The target is a calcium-binding protein, with this sequence: MTERDEEREERIKMEIIVDAYTQDEQAMGWHIYLEEMMDFPFEVRCIDEQEVSPLEEGETVRVIGKPSSEPSLRQQFVTIEWNDREFGVPLSQLEPVEASADTEQAVADWHYWLER

The starting binder is a nanobody, numbered sequentially along its chain: QVQLQESGGGLVQPGGSLRLSCAASGRAENYKGMSWFRQAPGKEREFVAVAFWDGGSRFYADSVQGRFTVSRDDAKNTVYLQMNSLKPEDTAVYYCAIAQGYGIFGNPDYWGQGTQVTVSS

Predicted structure:
């Protein structure tokens, strides 16, 4: 069970979705925060297999960017480098592997948001 | 307190270019970045561009994407807006503002005085 984290709650309220009126605006706030704070490239591990993604649980891949198309409050994509190709995959299925503190915070904030 | 001063506005022909500057004093670096908004006569103020400090990300409104570039001076609390391929619909008062968070369509608390940009034949 995800416990309430007051620092993450404050960051979400006062930085990530501040002054966002609609779900689309809030989703854009999340997109911007995630792109700004994640230090590309970084390594991730797949922790959850999803139908929209070719990744298998346990697979390690490299995140190289974040596409701006169609962010939502339930779904944010990142671009991975996989078999010399680039694909968009859900950030929700990924966990950073020894990434920067800012990157780990951003990804953890998104996981926290999804489990609220 | 943060104080913001825009400069660089003026009259320019369609297709021309201008470079706006926004100088900040005070504790501007304690916020997330600096943004540009504009307001045309009879219209609501609208987002134009933002430059974020930490990751260096830049975002632009669809109407200016590919024509405007926001940049930051490495040593200063100064942000520039390079405006190329200007159109009559770019005519507005341009304001810089503090980006307090990542809701780029919001209502920032700190604004500059504004600088007039007029694009006319």
């Amino acid at each position: 069970m995800t416990e309430r984290d007051e620092e993450r709650e404050e960051r979400i309220k006062m930085e990530i979705i501040v002054d966002a009126y609609t779900q689309d605006e809030q989703a854009m706030g999340w997109h911007i925060y995630l792109e700004e704070m994640m230090d590309f490239p970084f390594e991730v591990r797949c922790i959850d297999e999803q139908e929209v993604s070719p990744l298998e649980e346990g697979e390690t891949v490299r995140v190289i960017g974040k596409p701006s198309s169609e962010p939502s409050l339930r779904q944010q994509f990142v671009t991975i480098e996989w078999n010399d190709r680039e694909f968009g995959v859900p950030l929700s299925q990924l966990e950073p592997v020894e990434a920067s503190a800012d990157t780990e915070q951003a990804v953890a904030d998104w996981h926290y948001w999804l489990e609220r | 307190q943060v104080q913001l001063q825009e400069s660089g506005g003026g009259l320019v022909q369609p297709g021309g270019s201008l470079r706006l500057s926004c100088a900040a004093s005070g504790r501007a670096e304690n916020y997330k970045g600096m943004s540009w908004f504009r307001q045309a006569p009879g219209k609501e103020r609208e987002f134009v561009a933002v430059a974020f400090w930490d990751g260096g990300s830049r975002f632009y409104a669809d109407s200016v994407q590919g024509r405007f570039t926001v940049s930051r001076d490495d040593a200063k609390n100064t942000v520039y807006l390079q405006m190329n391929s200007l159109k009559p619909e770019d005519t507005a008062v341009y304001y810089c503002a503090i980006a307090q968070g990542y809701g780029i369509f919001g209502n920032p608390d700190y604004w500059g005085q504004g600088t007039q940009v007029t694009v006319s034949s």

Every structure and binding outcome here is computed, and none has been measured.

Is Gly103Asn, in the binder's CDR3, a predicted upgrade over the starting design? Yes, it's an upgrade. Glycine only grazes the target's Glu15, Ile16 and Val18, whereas asparagine hydrogen-bonds to the backbone of Val18 and Asp19 and rests against Val18 and Ala20. A target loop can leave backbone groups free to pair, and a small amide probably suits them well. This variant becomes the incumbent, the design to beat and the base for further changes.

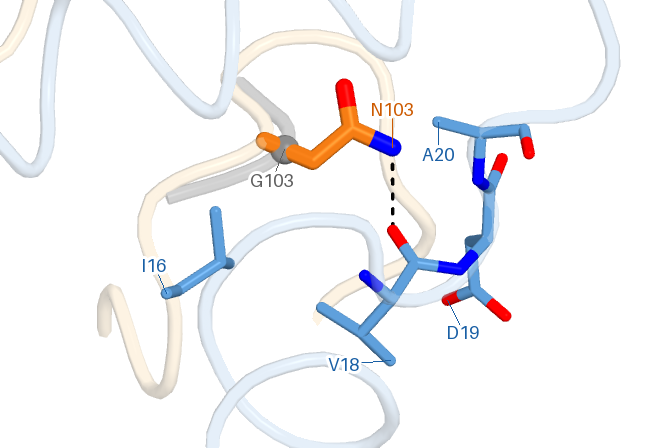
Gly103Asn beside the target's Ile16, Val18, Asp19 and Ala20, with the old side chain gray, the new one orange and target residues blue. In every panel, a dashed line is a polar contact in that particular model; the text follows the consensus of the predictions, so the two can differ.

Does pairing Tyr102Phe with Asn103Asp in CDR3 enhance predicted affinity over the incumbent? No, it is greatly diminished. In the incumbent, Tyr102 makes a backbone-to-backbone hydrogen bond with the target's Glu15 and lies against Glu15, Ile32, Tyr33 and Glu36. The variant cannot be placed reliably on the target. Phenylalanine lacks the hydroxyl, while aspartate trades a hydrogen-bond donor for a negative charge near the target's Asp19. Either could be responsible.

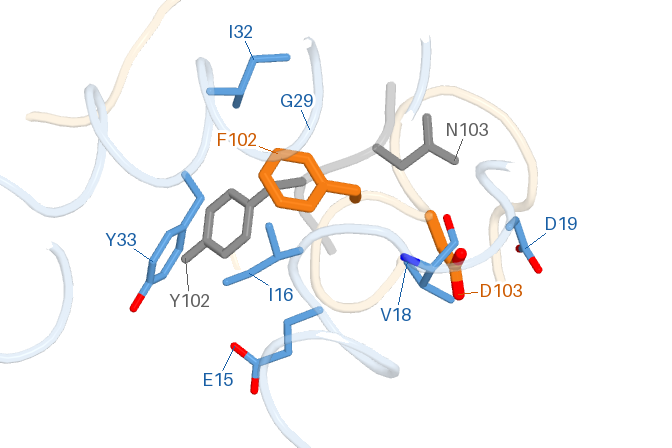
Tyr102Phe and Asn103Asp, overlaid on the earlier pose, near the target's Glu15, Val18, Asp19, Ile32 and Tyr33.

What is the verdict on Asn107His in CDR3: tighter, looser or the same? Looser, the prediction says. Asn107 uses its backbone to hydrogen-bond with the target's Asp19, and histidine only brushes that residue. A side chain can matter even when the backbone makes the bond, perhaps here by influencing the shape of the loop. Asn107 stays.

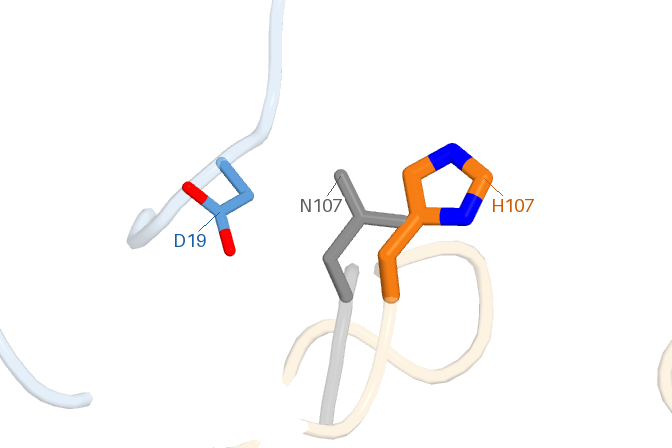
Asn107His next to the target's Asp19.

Is Gly106Asn with Asn107Asp, both in CDR3, an upgrade for binding? No, it's a steep predicted downgrade. In the incumbent, Gly106 just skims the target's Asp19 and Asn107 bonds to it, but the variant yields no trustworthy pose. One change may stiffen or crowd the loop, and the other may repel Asp19. This step cannot separate them.

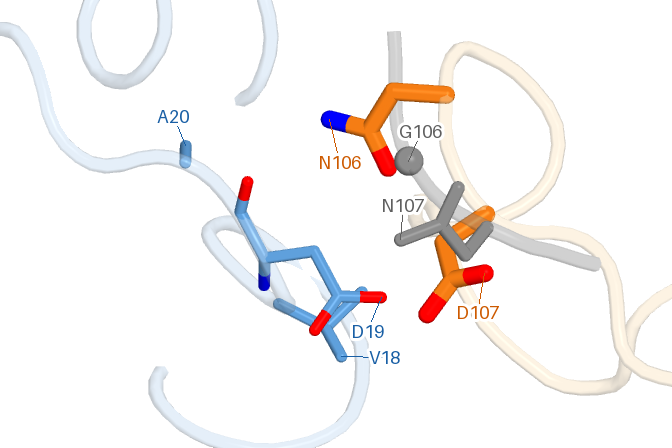
Gly106Asn and Asn107Asp, superimposed on the earlier pose, with the target's Val18, Asp19 and Ala20.

Does the variant carrying Asn103Leu and Gly106Arg show enhanced affinity? No, its computed affinity is much diminished. Leucine touches the target's Asp19, Ala20 and Glu25 but cannot make asparagine's side-chain hydrogen bonds. Arginine reaches far beyond glycine, bonding to the backbone of Asp19, lying against Asp19 and Tyr21, and forming a salt bridge with Glu25. These attractive-looking contacts apparently fail to repay the loss of the amide, the glycine or both.

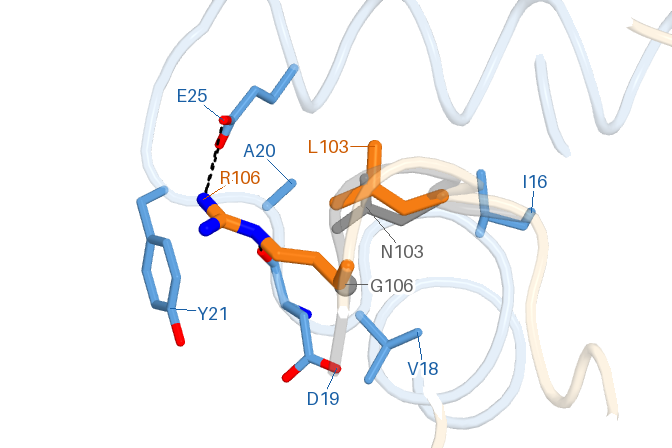
Asn103Leu and Gly106Arg among the target's Val18, Asp19, Ala20, Tyr21 and Glu25.

Should Phe105Met, in CDR3, bind tighter, looser or the same? About the same, by prediction. Phenylalanine leans on the target's Met28, while methionine finds no lasting contact, and the binder's Asn103 also slips off Ala20. Those contacts seem to contribute little. With nothing gained, the incumbent keeps Phe105.

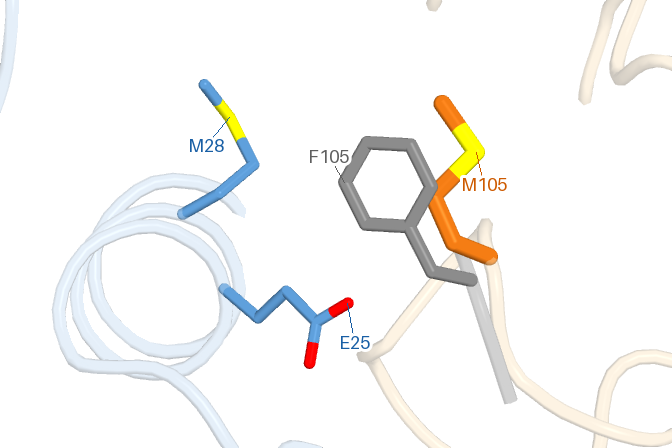
Phe105Met near the target's Glu25 and Met28.

Is Ala99Gly together with Asn103Gly an upgrade over the incumbent? No, this CDR3 pair is a large predicted downgrade. Ala99 has no steady contact with the target, and returning position 103 to glycine removes the amide that bonds to the target's Val18 and Asp19. No dependable pose emerges. Since the starting design does have one with Gly103, the extra glycine at 99 may also hurt, perhaps by loosening the base of the loop.

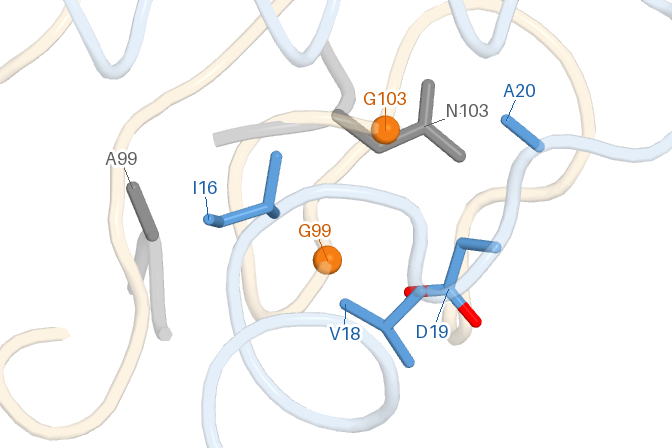
Ala99Gly and Asn103Gly, with the target's Ile16, Val18, Asp19 and Ala20.

Does Tyr102Lys enhance modelled affinity? No, it is sharply diminished. Tyrosine spans the target's Glu15, Ile32, Tyr33 and Glu36, and with lysine the binder has no convincing placement. A positive charge might seem a natural partner for those glutamates, but a thin, flexible chain probably cannot replace a broad ring. The earlier phenylalanine variant, with its second change, leaves open whether the hydroxyl matters too.

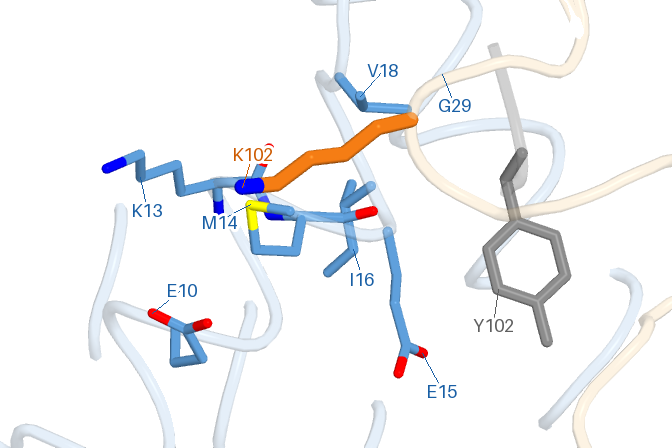
Tyr102Lys, laid over the earlier pose, with target residues including Glu10, Met14, Glu15 and Val18.

How does Gly106Asp come out: tighter, looser or the same? Far looser, in the model. Glycine hardly meets the target's Asp19, yet this change alone leaves the pose unresolved. Charge repulsion may contribute, but the variants with neutral asparagine and positive arginine here also fare badly, albeit alongside other changes. An inference that fits all three is that CDR3 needs glycine's small size or backbone freedom at this spot.

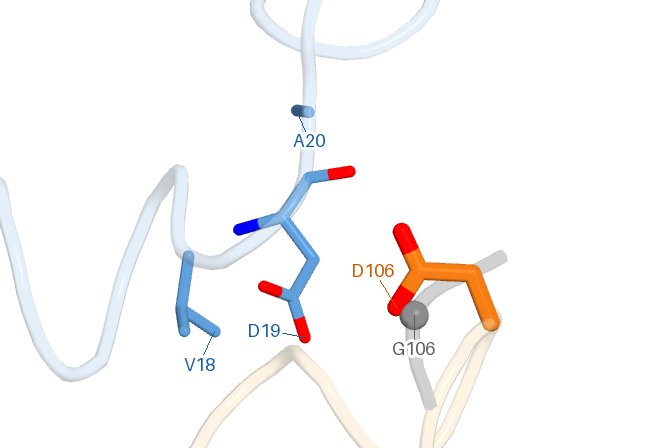
Gly106Asp, placed on the earlier pose, beside the target's Val18, Asp19 and Ala20.

Is Lys32Asn, in CDR1, an upgrade? No, it's predicted to be a major downgrade. Lysine lies along the target's Glu15 and forms a salt bridge with it, while the shorter, neutral asparagine holds no steady contact. Elsewhere, the binder's Phe105 picks up the target's Glu25, and its Phe59 loses Glu35. The broken charge pair is the likeliest cause, and Lys32 is kept.

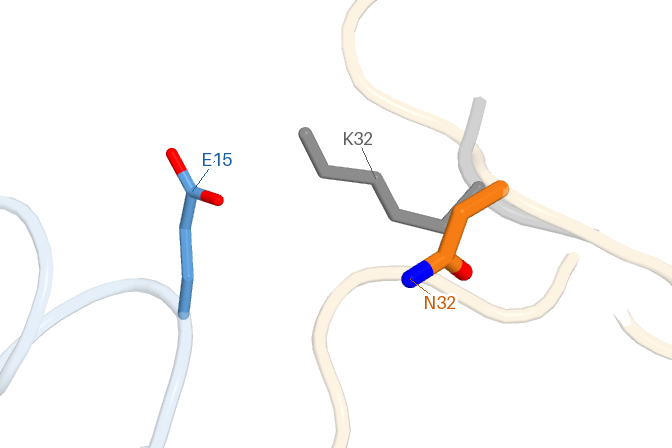
Lys32Asn opposite the target's Glu15.

Does combining Asp54Ile in CDR2 with Gly101Ser in CDR3 enhance affinity? Yes, predicted affinity is enhanced. Isoleucine keeps aspartate's backbone hydrogen bond to the target's Glu36 and adds a nonpolar contact with Met37, while removing a negative charge beside an acidic surface. Serine settles against the target's Glu15, which glycine only grazes, although the binder's Asn103 loses touch with Ala20. Either change could supply the gain, and both pass into the new incumbent.

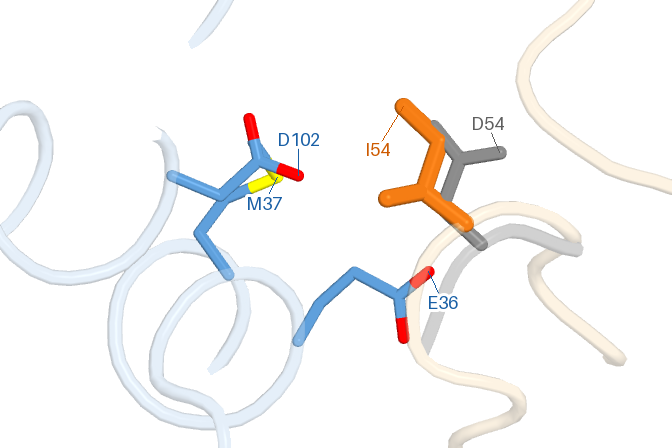
Asp54Ile with the target's Glu36, Met37 and Asp102.

Do Phe59Gly in CDR2 and Ile104Val in CDR3 make binding tighter, looser or the same? Much looser, as computed. Phe59 covers the target's Ile32 and Glu35, and glycine holds on to neither. Valine still meets Ile32, as isoleucine does, but with one carbon fewer. Both changes strip nonpolar surface from around the same helix residue. The missing ring is the more obvious suspect, though it is not tested alone.

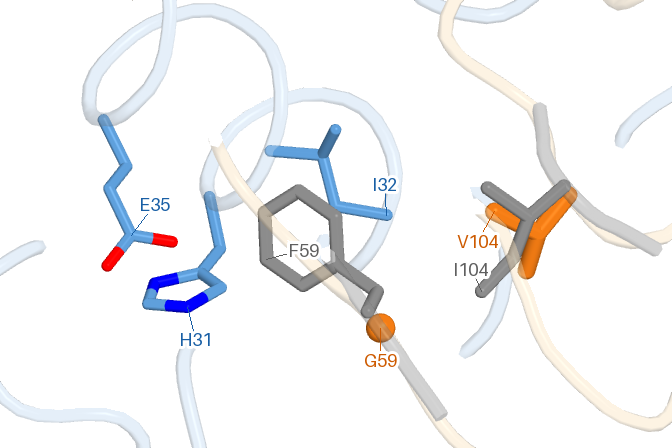
Phe59Gly and Ile104Val around the target's His31, Ile32 and Glu35.

Is Gly55Tyr in CDR2, with Ile104Leu in CDR3, an upgrade? No, it's a predicted downgrade. Tyrosine retains glycine's backbone bond to the target's Glu36, reaches its Met37, Asp39 and Asp102, and hydrogen-bonds to that last residue. Leucine preserves the contact with the target's Ile32. However, the binder's Gly56 loses its own backbone bond to Glu36. A disturbed CDR2 turn, or a poorer fit by leucine, may outweigh the added contacts.

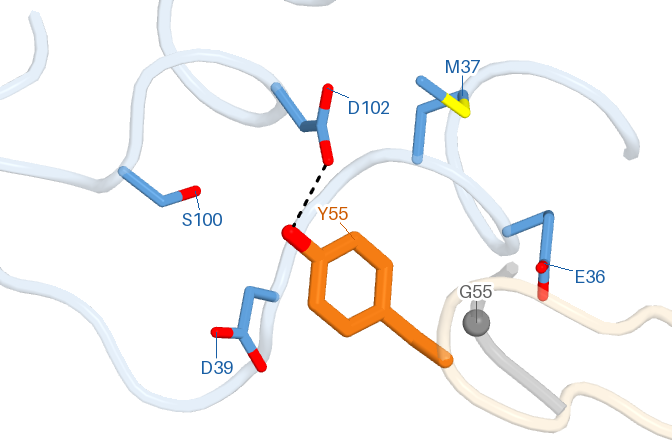
Gly55Tyr near the target's Glu36, Met37, Asp39 and Asp102.

Does the CDR2 variant with Phe52Val and Trp53Phe show enhanced affinity? No, the prediction has it severely diminished. Phe52 sits against the target's Ile32 and Glu36, but valine reaches only Ile32, and position 53 loses its faint touch on Glu36. The whole binder shifts. Its Lys32 abandons the target's Glu15 for a salt bridge with Glu36, its Ile54 touches Glu36 without the backbone bond, and its Ser57 bonds to His31. One or both large rings may help seat the binder.

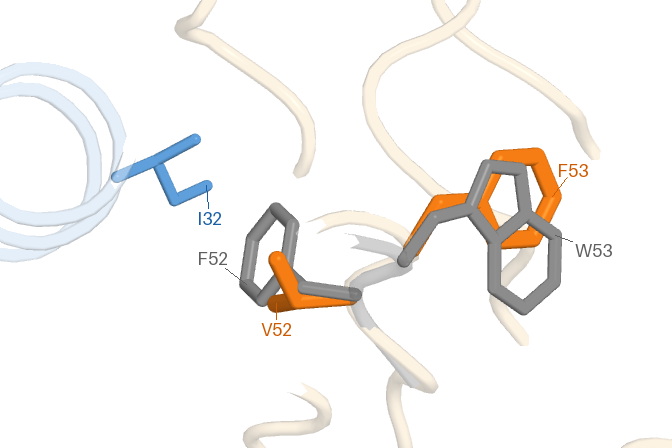
Phe52Val and Trp53Phe by the target's Ile32, with the old binder laid onto the new pose.

What is the verdict on Ile54Val with Ser57Lys, both in CDR2? Predicted binding is about the same. Valine keeps isoleucine's contacts with the target's Glu36 and Met37. Lysine gives up serine's side-chain bond to Glu36, keeps the backbone one, and bonds to the target's backbone at Glu35, Glu36 and Met38. The binder's Gly56 again loses its bond to Glu36. Gains and losses may cancel, and the incumbent stands.

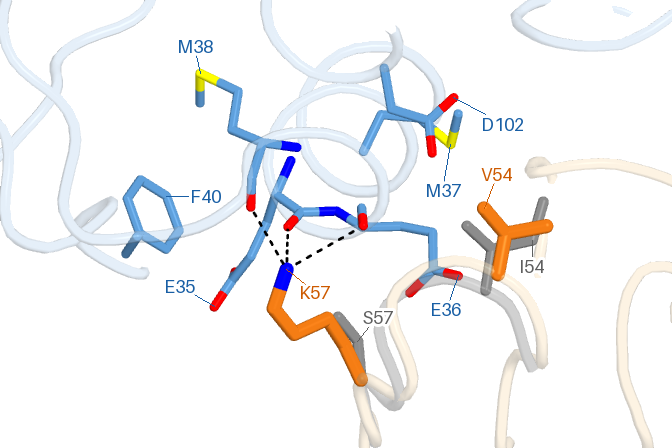
Ile54Val and Ser57Lys alongside the target's Glu35, Glu36, Met37 and Met38.

Is Gly55Thr with Phe59Gln, in CDR2, an upgrade over the incumbent? No, it's a heavy downgrade in predicted binding. Threonine adds hydrogen bonds to the target's Glu36, and both it and the binder's Ile54 press against that residue, but Gly56 loses its bond there. Glutamine keeps Phe59's contact with the target's Ile32 but not with Glu35. Each position has now been changed in two unsuccessful pairs, which suggests, without isolating either, that the glycine and the ring are worth keeping.

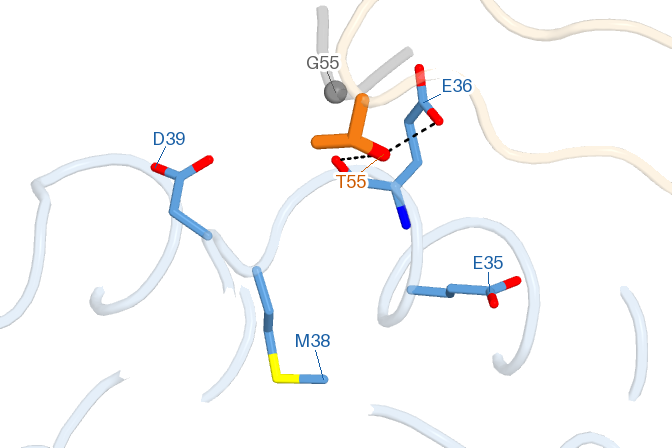
Gly55Thr near the target's Glu35, Glu36, Met38 and Asp39.

The best design overall carries Asp54Ile, Gly101Ser and Gly103Asn. It has a confidently modelled interface and is predicted to bind far better than the start. Its sequence is: QVQLQESGGGLVQPGGSLRLSCAASGRAENYKGMSWFRQAPGKEREFVAVAFWIGGSRFYADSVQGRFTVSRDDAKNTVYLQMNSLKPEDTAVYYCAIAQSYNIFGNPDYWGQGTQVTVSS

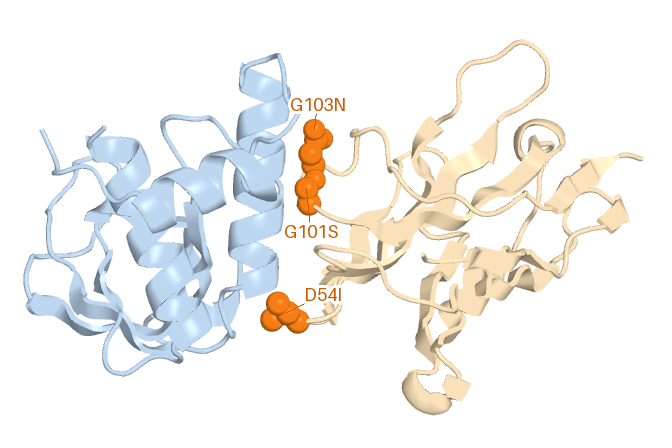
The whole final complex, with the target pale blue, the binder pale orange and side chains that differ from the start as orange spheres.

So what does this target want from a binder? At the target's Glu15, the predictions favor a long, positive Lys32 and the broad ring of Tyr102, with a small Ser101 alongside. Around the target's Ile32, they favor nonpolar bulk from Phe52, Phe59, Tyr102 and Ile104. The target's Glu36 is held by backbone hydrogen bonds from binder positions 54 to 57, with isoleucine or possibly valine at 54 facing Met37, glycines at 55 and 56, and serine or possibly lysine at 57. For the target's loop at Val18 and Asp19, they favor a neutral amide at 103, with Gly106 and Asn107 left in place. Binder position 105 appears more forgiving.

The predictions argue against adding acidic side chains near the target's Asp19, shrinking the aromatic residues around its Ile32, breaking the salt bridge to its Glu15, or replacing the binder's Gly55 or Gly106 simply to gain contacts.